The target is the bacterial endoribonuclease YoeB.

Target sequence: MWKVEYTKQAVKDLEKIKQASLTSSVKGLVEILKVNPYQNPPPYEKLVGDLSGAYSRRINIKHRLVYSIDKDKRYVRILRMWTHYE

Starting nanobody, numbered sequentially along the chain: QVQLQESGGGLVQAGGSLRLSCAASGGIDRILIMAWFRQAPGKAREFAAGIIIILDTIDYEDSVKGRFTISRDNAKNTMYLQMNSLKPEDTAVYYCAAASPSPSLNVHVEYYYAYWGKGTQVTVSS

In silico complex, binder last:
């Protein structure tokens, strides 16, 4: 099992997720990450640019879960839960 | 202020079960995570089980996984810990803890919990 932790910004993003009624969708993705952060399906993207080394999974058509993986310590760090419009 | 009250501890024989309760009152709308920690005699206090309330995601320490189960009663603002197949090494004071948002969130890390109950003793005899 992989441990999951949240950055300060990801904790703030949780309030937006609750307001958008997306908590069940996020829970489903987090449970996948706890079992295997590389699981496919559902698909994920490896990010480039400013977020190089991070990964993204779709929460819905507008929102993405962005995280990093530490293979050595076997944990996943949730960085953002956000939309392109933020 | 958030106040936490544990109950349900006691003496039980190995293989037995107990159900702990943690009743929360005060500014509970601000609570993001709740957890059970335990402190065995002569040892540091350790994480046992925790829940991120907004996501309903639950983590267990490996030594209790499959034997302990967290649940919540939202109407009573109470978290429970069902402890089955108890072993003598489960003997400890069990503390309920809660946290609001902080610089980061990891349910396993004691430092992030601002609110603590006084603890309830669980003793498992051979």
């Amino acid at each position: 099992m992989w441990k999951v932790e949240y950055t300060k910004q990801a904790v703030k993003d949780l309030e937006k997720i609750k307001q958008a009624s997306l908590t069940s969708s996020v829970k489903g993705l987090v449970e996948i990450l706890k079992v295997n952060p590389y699981q496919n399906p559902p698909p994920y993207e490896k990010l480039v640019g400013d977020l190089s080394g991070a990964y993204s999974r779709r929460i819905n058509i507008k929102h993405r879960l962005v995280y990093s993986i530490d293979k050595d310590k076997r944990y996943v760090r949730i960085l953002r839960m956000w939309t392109h419009y933020e | 202020q958030v106040q936490l009250q544990e109950s349900g501890g006691g003496l039980v024989q190995a293989g037995g079960s107990l159900r702990l309760s943690c009743a929360a009152s005060g500014g509970i709308d601000r609570i993001l995570i709740m957890a059970w920690f335990r402190q065995a005699p002569g040892k540091a206090r350790e994480f046992a089980a925790g829940i991120i309330i907004i996501l309903d995601t639950i983590d267990y320490e490996d030594s209790v996984k499959g034997r302990f189960t967290i649940s919540r009663d939202n109407a009573k603002n109470t978290m429970y810990l069902q402890m089955n197949s108890l072993k003598p090494e489960d003997t400890a004071v069990y503390y309920c803890a809660a946290a609001s948002p902080s610089p980061s969130l990891n349910v396993h890390v004691e430092y992030y919990y601002a609110y603590w109950g006084k603890g309830t003793q669980v003793t498992v005899s051979s």

All structures and binding changes described here are computational predictions, not experimental observations.

## Variant 1: N106V

N106V, in CDR3, is predicted to make the nanobody bind YoeB worse. Asn106 rests against the target's Glu5, a strand residue, and hydrogen-bonds to it. Valine's side chain cannot make that bond, which may explain the loss, although the variant's placement is uncertain. The starting design remains the parent sequence.

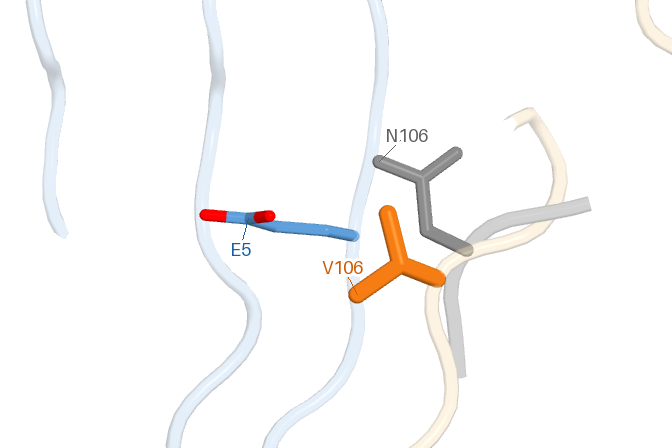
N106V beside the target's Glu5, with the old side chain in gray, the new one in orange and target residues in blue. Each close-up shows one of several predicted models, with close polar atoms joined by dashes; the text follows the consensus of the predictions, so the two can differ.

## Variant 2: D59N and N106L

D59N in CDR2 and N106L in CDR3 likely give a far poorer binder than the parent sequence, as modelled. The first removes the charge behind Asp59's salt bridge to the target's Lys34, and the second removes the amide that bonds to the target's Glu5. No reliable complex emerges, and either mutation or both could be responsible.

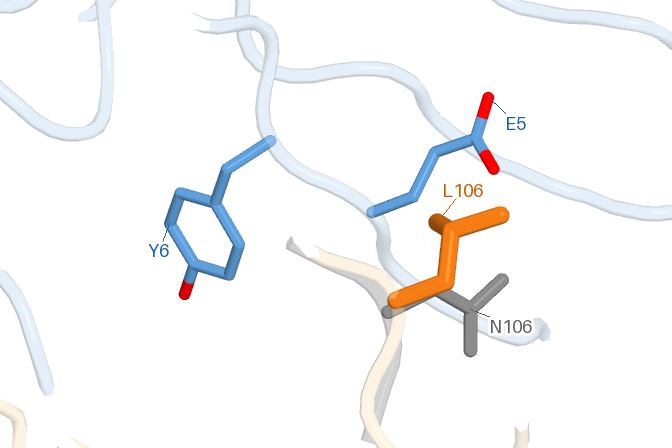
N106L near the target's Glu5 and Tyr6, with the variant laid onto the parent's pose.

## Variant 3: L105W

The computed verdict on L105W is probably a large loss in affinity. Leu105, in CDR3, forms a backbone-to-backbone hydrogen bond with the target's Tyr6 and nestles against Tyr6 and Val11. Tryptophan's contacts cannot be assigned with confidence, but its double ring may be too bulky to let the backbones pair.

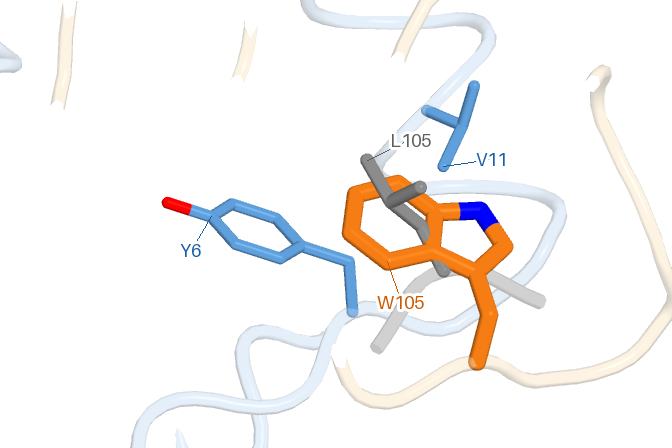
L105W with the target's Tyr6 and Val11.

## Variant 4: L105W and N106E

According to the prediction, L105W with N106E makes the binder far worse at holding the target. Glutamate would put a negative charge where Asn106 bonds to the target's acidic Glu5. Repulsion is plausible, but the binding geometry is unresolved, and L105W alone already produces a large drop.

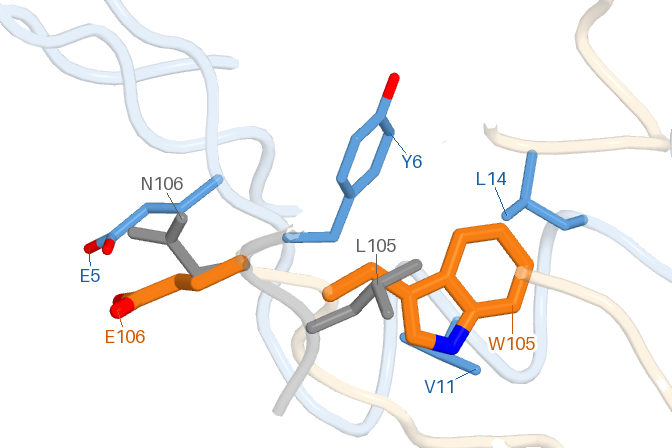
L105W and N106E laid onto the parent's pose, with the target's Glu5, Tyr6, Val11 and Leu14.

## Variant 5: L105D

L105D is expected to make the nanobody bind far worse. Leucine offers a nonpolar surface to the target's Tyr6 and Val11, whereas aspartate carries a charge that is costly to bury. With no dependable structure, the inference is that this position is sensitive to polarity as well as bulk.

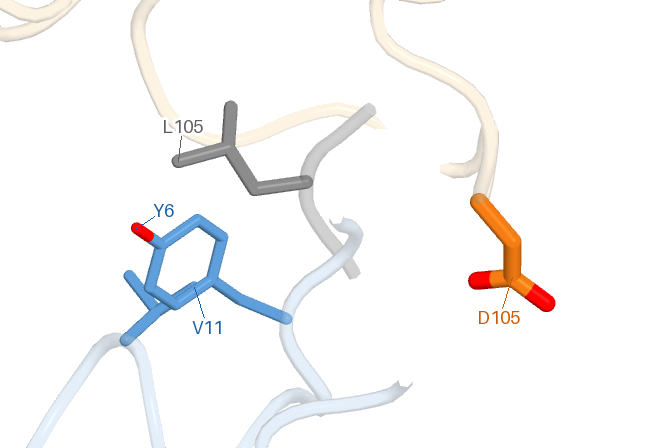
L105D laid onto the parent's pose, with the target's Tyr6 and Val11.

## Variant 6: S102D

With S102D in CDR3, the modelled binder is likely poorer than the parent sequence. Ser102 only grazes the target's Lys8. An aspartate near a lysine might seem attractive, but no trustworthy arrangement emerges to support a salt bridge, and the contacts do not explain the loss.

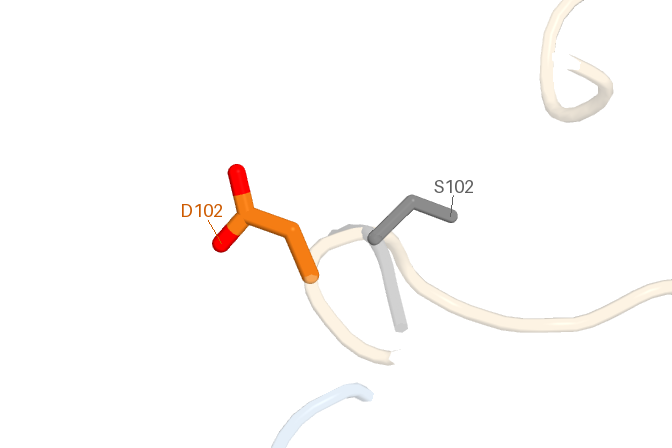
S102D, with no target residue close enough to be drawn.

## Variant 7: T57S

For T57S, the prediction reads as a probable gain in affinity. Thr57, in CDR2, leans on Lys27 of a target helix. Ser57 instead hydrogen-bonds to the target's Lys34, two turns along. Losing the methyl group may free the hydroxyl to turn toward this new partner. T57S joins the parent sequence.

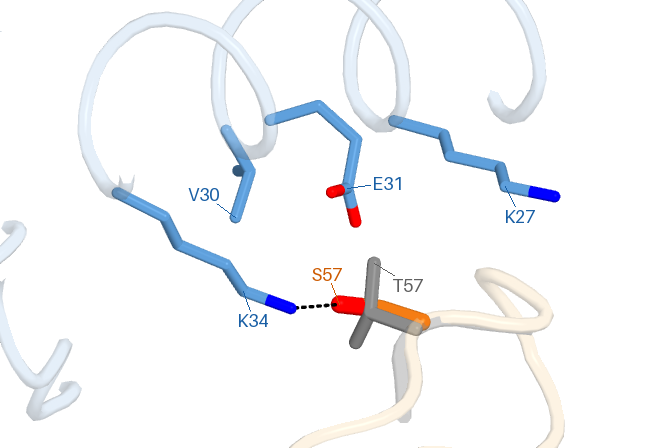
T57S with the target's Lys27, Val30, Glu31 and Lys34.

## Variant 8: I54L and L55I

According to the prediction, I54L and L55I in CDR2 make the binder worse at holding YoeB. Leu54 keeps isoleucine's contacts with the target's Leu14 and Lys18 and adds Glu15. Ile55 still meets the target's Leu14, Thr23 and Val26 but loses Tyr6. Branching nearer the backbone may fit position 55 less well, though the two effects are not separated.

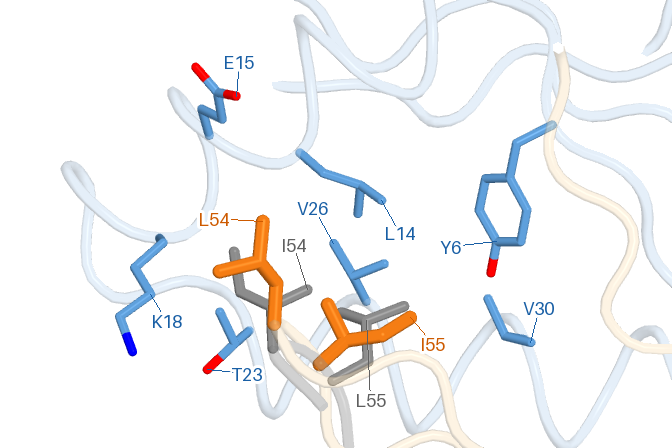
I54L and L55I among the target's Tyr6, Leu14, Glu15, Lys18, Thr23 and Val26.

## Variant 9: L55V

L55V is computed to make the nanobody bind far worse. Leu55 sits in a largely nonpolar patch formed by the target's Tyr6, Leu14, Thr23 and Val26. The variant cannot be placed reliably, but valine, though also hydrophobic, is presumably too short to fill that space.

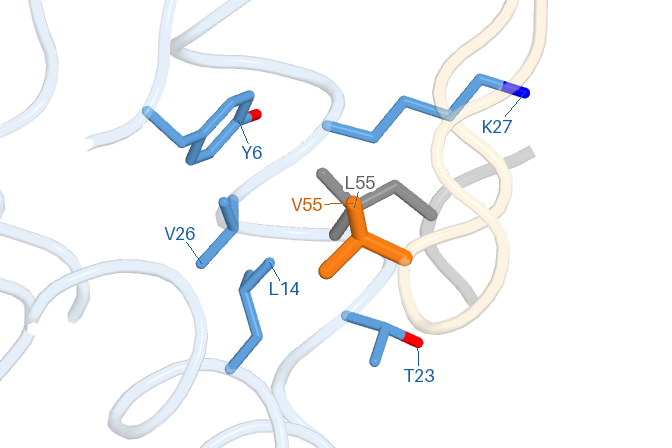
L55V with the target's Tyr6, Leu14, Thr23, Val26 and Lys27.

## Variant 10: P103R

P103R in CDR3 likely yields a far better binder than the parent sequence, by prediction. Pro103 makes a backbone-to-backbone hydrogen bond with the target's Lys8. Arg103 lacks that bond and only brushes the target's Lys8 and Val11, so the contacts do not account for the gain. Removing proline's rigid ring might let the loop settle differently. P103R is carried forward with T57S.

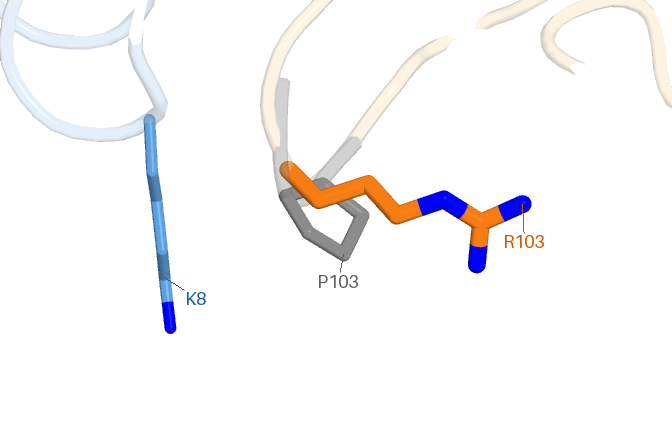
P103R beside the target's Lys8.

## Variant 11: L55G

The model's reading of L55G is probably a large loss in affinity. In the current parent sequence, Leu55 lies against the target's Leu14, Thr23 and Val26. Glycine has no side chain to cover them and may also loosen CDR2. Its bound arrangement is uncertain, but the result agrees with L55V in suggesting that this position needs leucine's reach.

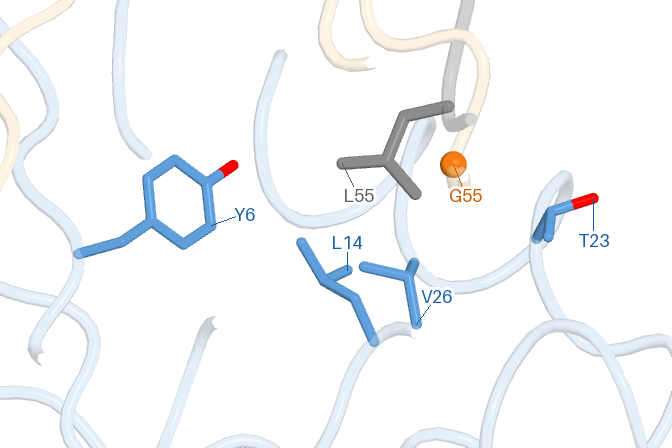
L55G with the target's Tyr6, Leu14, Thr23 and Val26.

## Variant 12: D59L and N106Q

The prediction has D59L with N106Q making the binder far worse at holding the target. Asp59 both touches the target's Lys34 and forms a salt bridge with it, which leucine cannot do. Glutamine keeps the amide of Asn106, now simply resting on the target's Glu5, but extends it. No convincing complex is found; the lost charge is a plausible cause, though it is not isolated.

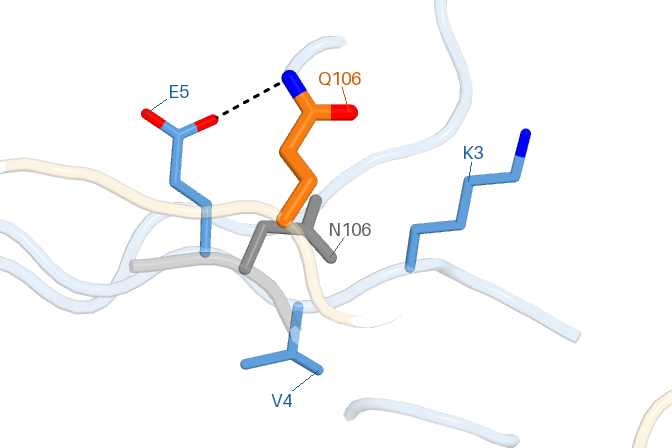
N106Q near the target's Lys3, Val4 and Glu5.

## Variant 13: N106V

On the updated parent sequence, N106V is predicted to make the nanobody bind worse. Val106 keeps asparagine's contact with the target's Glu5 and also reaches Tyr75, so an added contact need not be a benefit. Asn106 has no hydrogen bond to lose in this parent, which suggests that its polarity or shape suits the site in a more general way.

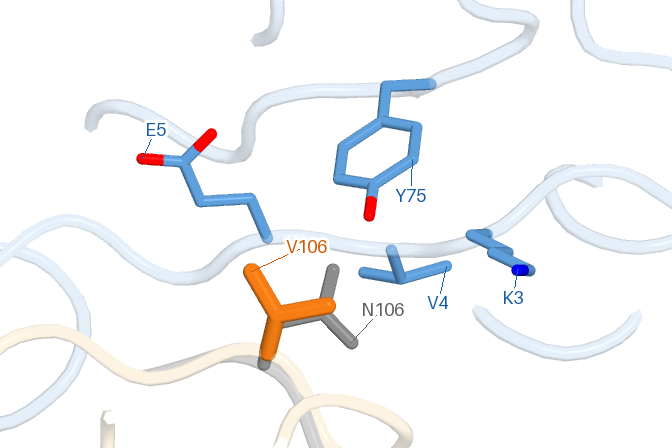
N106V with the target's Lys3, Val4, Glu5 and Tyr75.

## Variant 14: D59N and S102Y

With D59N and S102Y, the computed binder is likely far poorer than the parent sequence. Asn59 trades the salt bridge to the target's Lys34 for a hydrogen bond, while Tyr102, like serine, scarcely meets the target's Lys8. Each variant lacking Asp59 drops sharply, which points to its charge, but each also carries a second mutation.

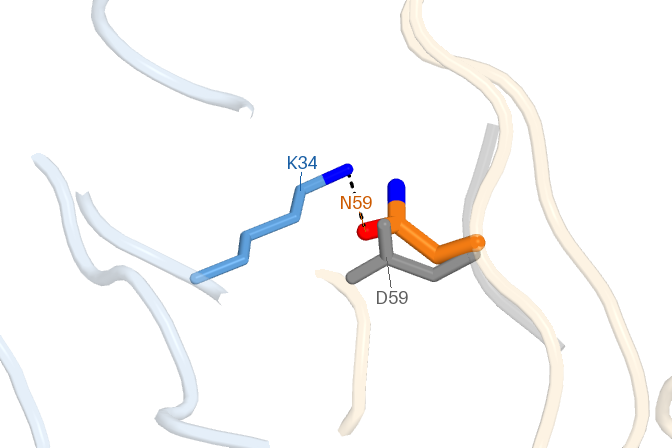
D59N beside the target's Lys34.

## Variant 15: I54N

For I54N, the computed outcome is probably a large loss in affinity. Ile54 covers Leu14 and Lys18 on a target helix, whereas Asn54 retains only Lys18. A small polar amide seems a poor partner for the target's Leu14, suggesting that this CDR2 position needs a hydrophobic side chain.

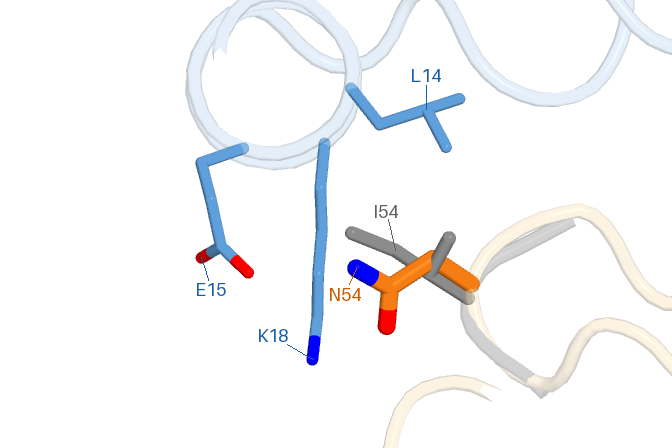
I54N with the target's Leu14, Glu15 and Lys18.

## Variant 16: I52L and L105V

According to the prediction, I52L in CDR2 and L105V in CDR3 make the binder better at holding YoeB. Leu52 keeps isoleucine's contact with the target's Tyr6 and adds Leu14. Val105 preserves the backbone bond and packing with the target's Tyr6 but gives up Val11, which the binder's Leu32, in CDR1, now covers. The nonpolar surface may be shared more effectively among the loops, though neither mutation can be credited alone. Both are kept.

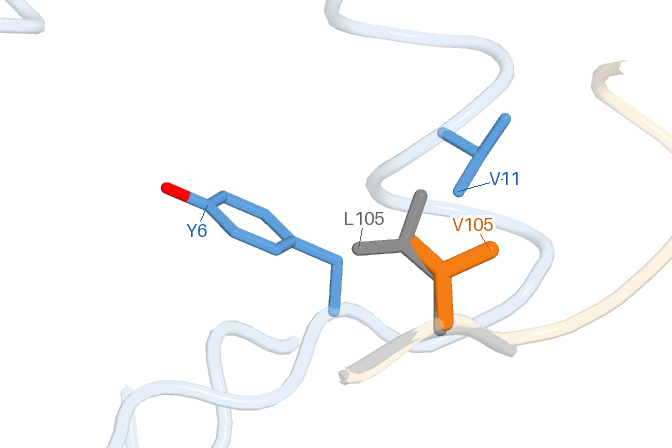
L105V with the target's Tyr6 and Val11.

## The resulting design

The best design carries I52L, T57S, P103R and L105V, and is predicted to bind far better than the starting nanobody, with a confidently modelled interface.

Final sequence: QVQLQESGGGLVQAGGSLRLSCAASGGIDRILIMAWFRQAPGKAREFAAGILIILDSIDYEDSVKGRFTISRDNAKNTMYLQMNSLKPEDTAVYYCAAASPSRSVNVHVEYYYAYWGKGTQVTVSS

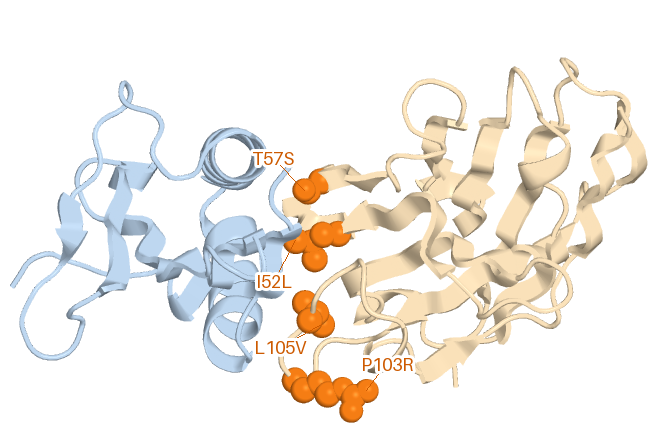
The whole final complex, with the target in pale blue, the binder in pale orange and side chains that differ from the start as orange spheres.

## What YoeB asks of a binder

The predictions favor medium-sized aliphatic side chains over the target's Tyr6, Val11, Leu14, Thr23 and Val26, supplied by the binder's Leu32, Leu52, Ile54, Leu55 and Val105. Position 105 also pairs its backbone with the target's Tyr6. Around this patch they favor polar partners: the binder's Asp56 forms a salt bridge with the target's Lys27, while Ser57 and Asp59 engage the target's Lys34. Along the strand, the binder's Asn106 and His108 meet the target's Glu5 and Lys3. Arginine is strongly preferred to proline at binder position 103, for reasons the contacts leave open.

In the binder, the predictions argue against shortening Leu55, placing a polar residue such as asparagine at 54, putting tryptophan or aspartate at 105, and introducing aspartate at 102 or valine at 106. They also favor keeping the negative charge at 59, though that evidence comes only from paired mutations.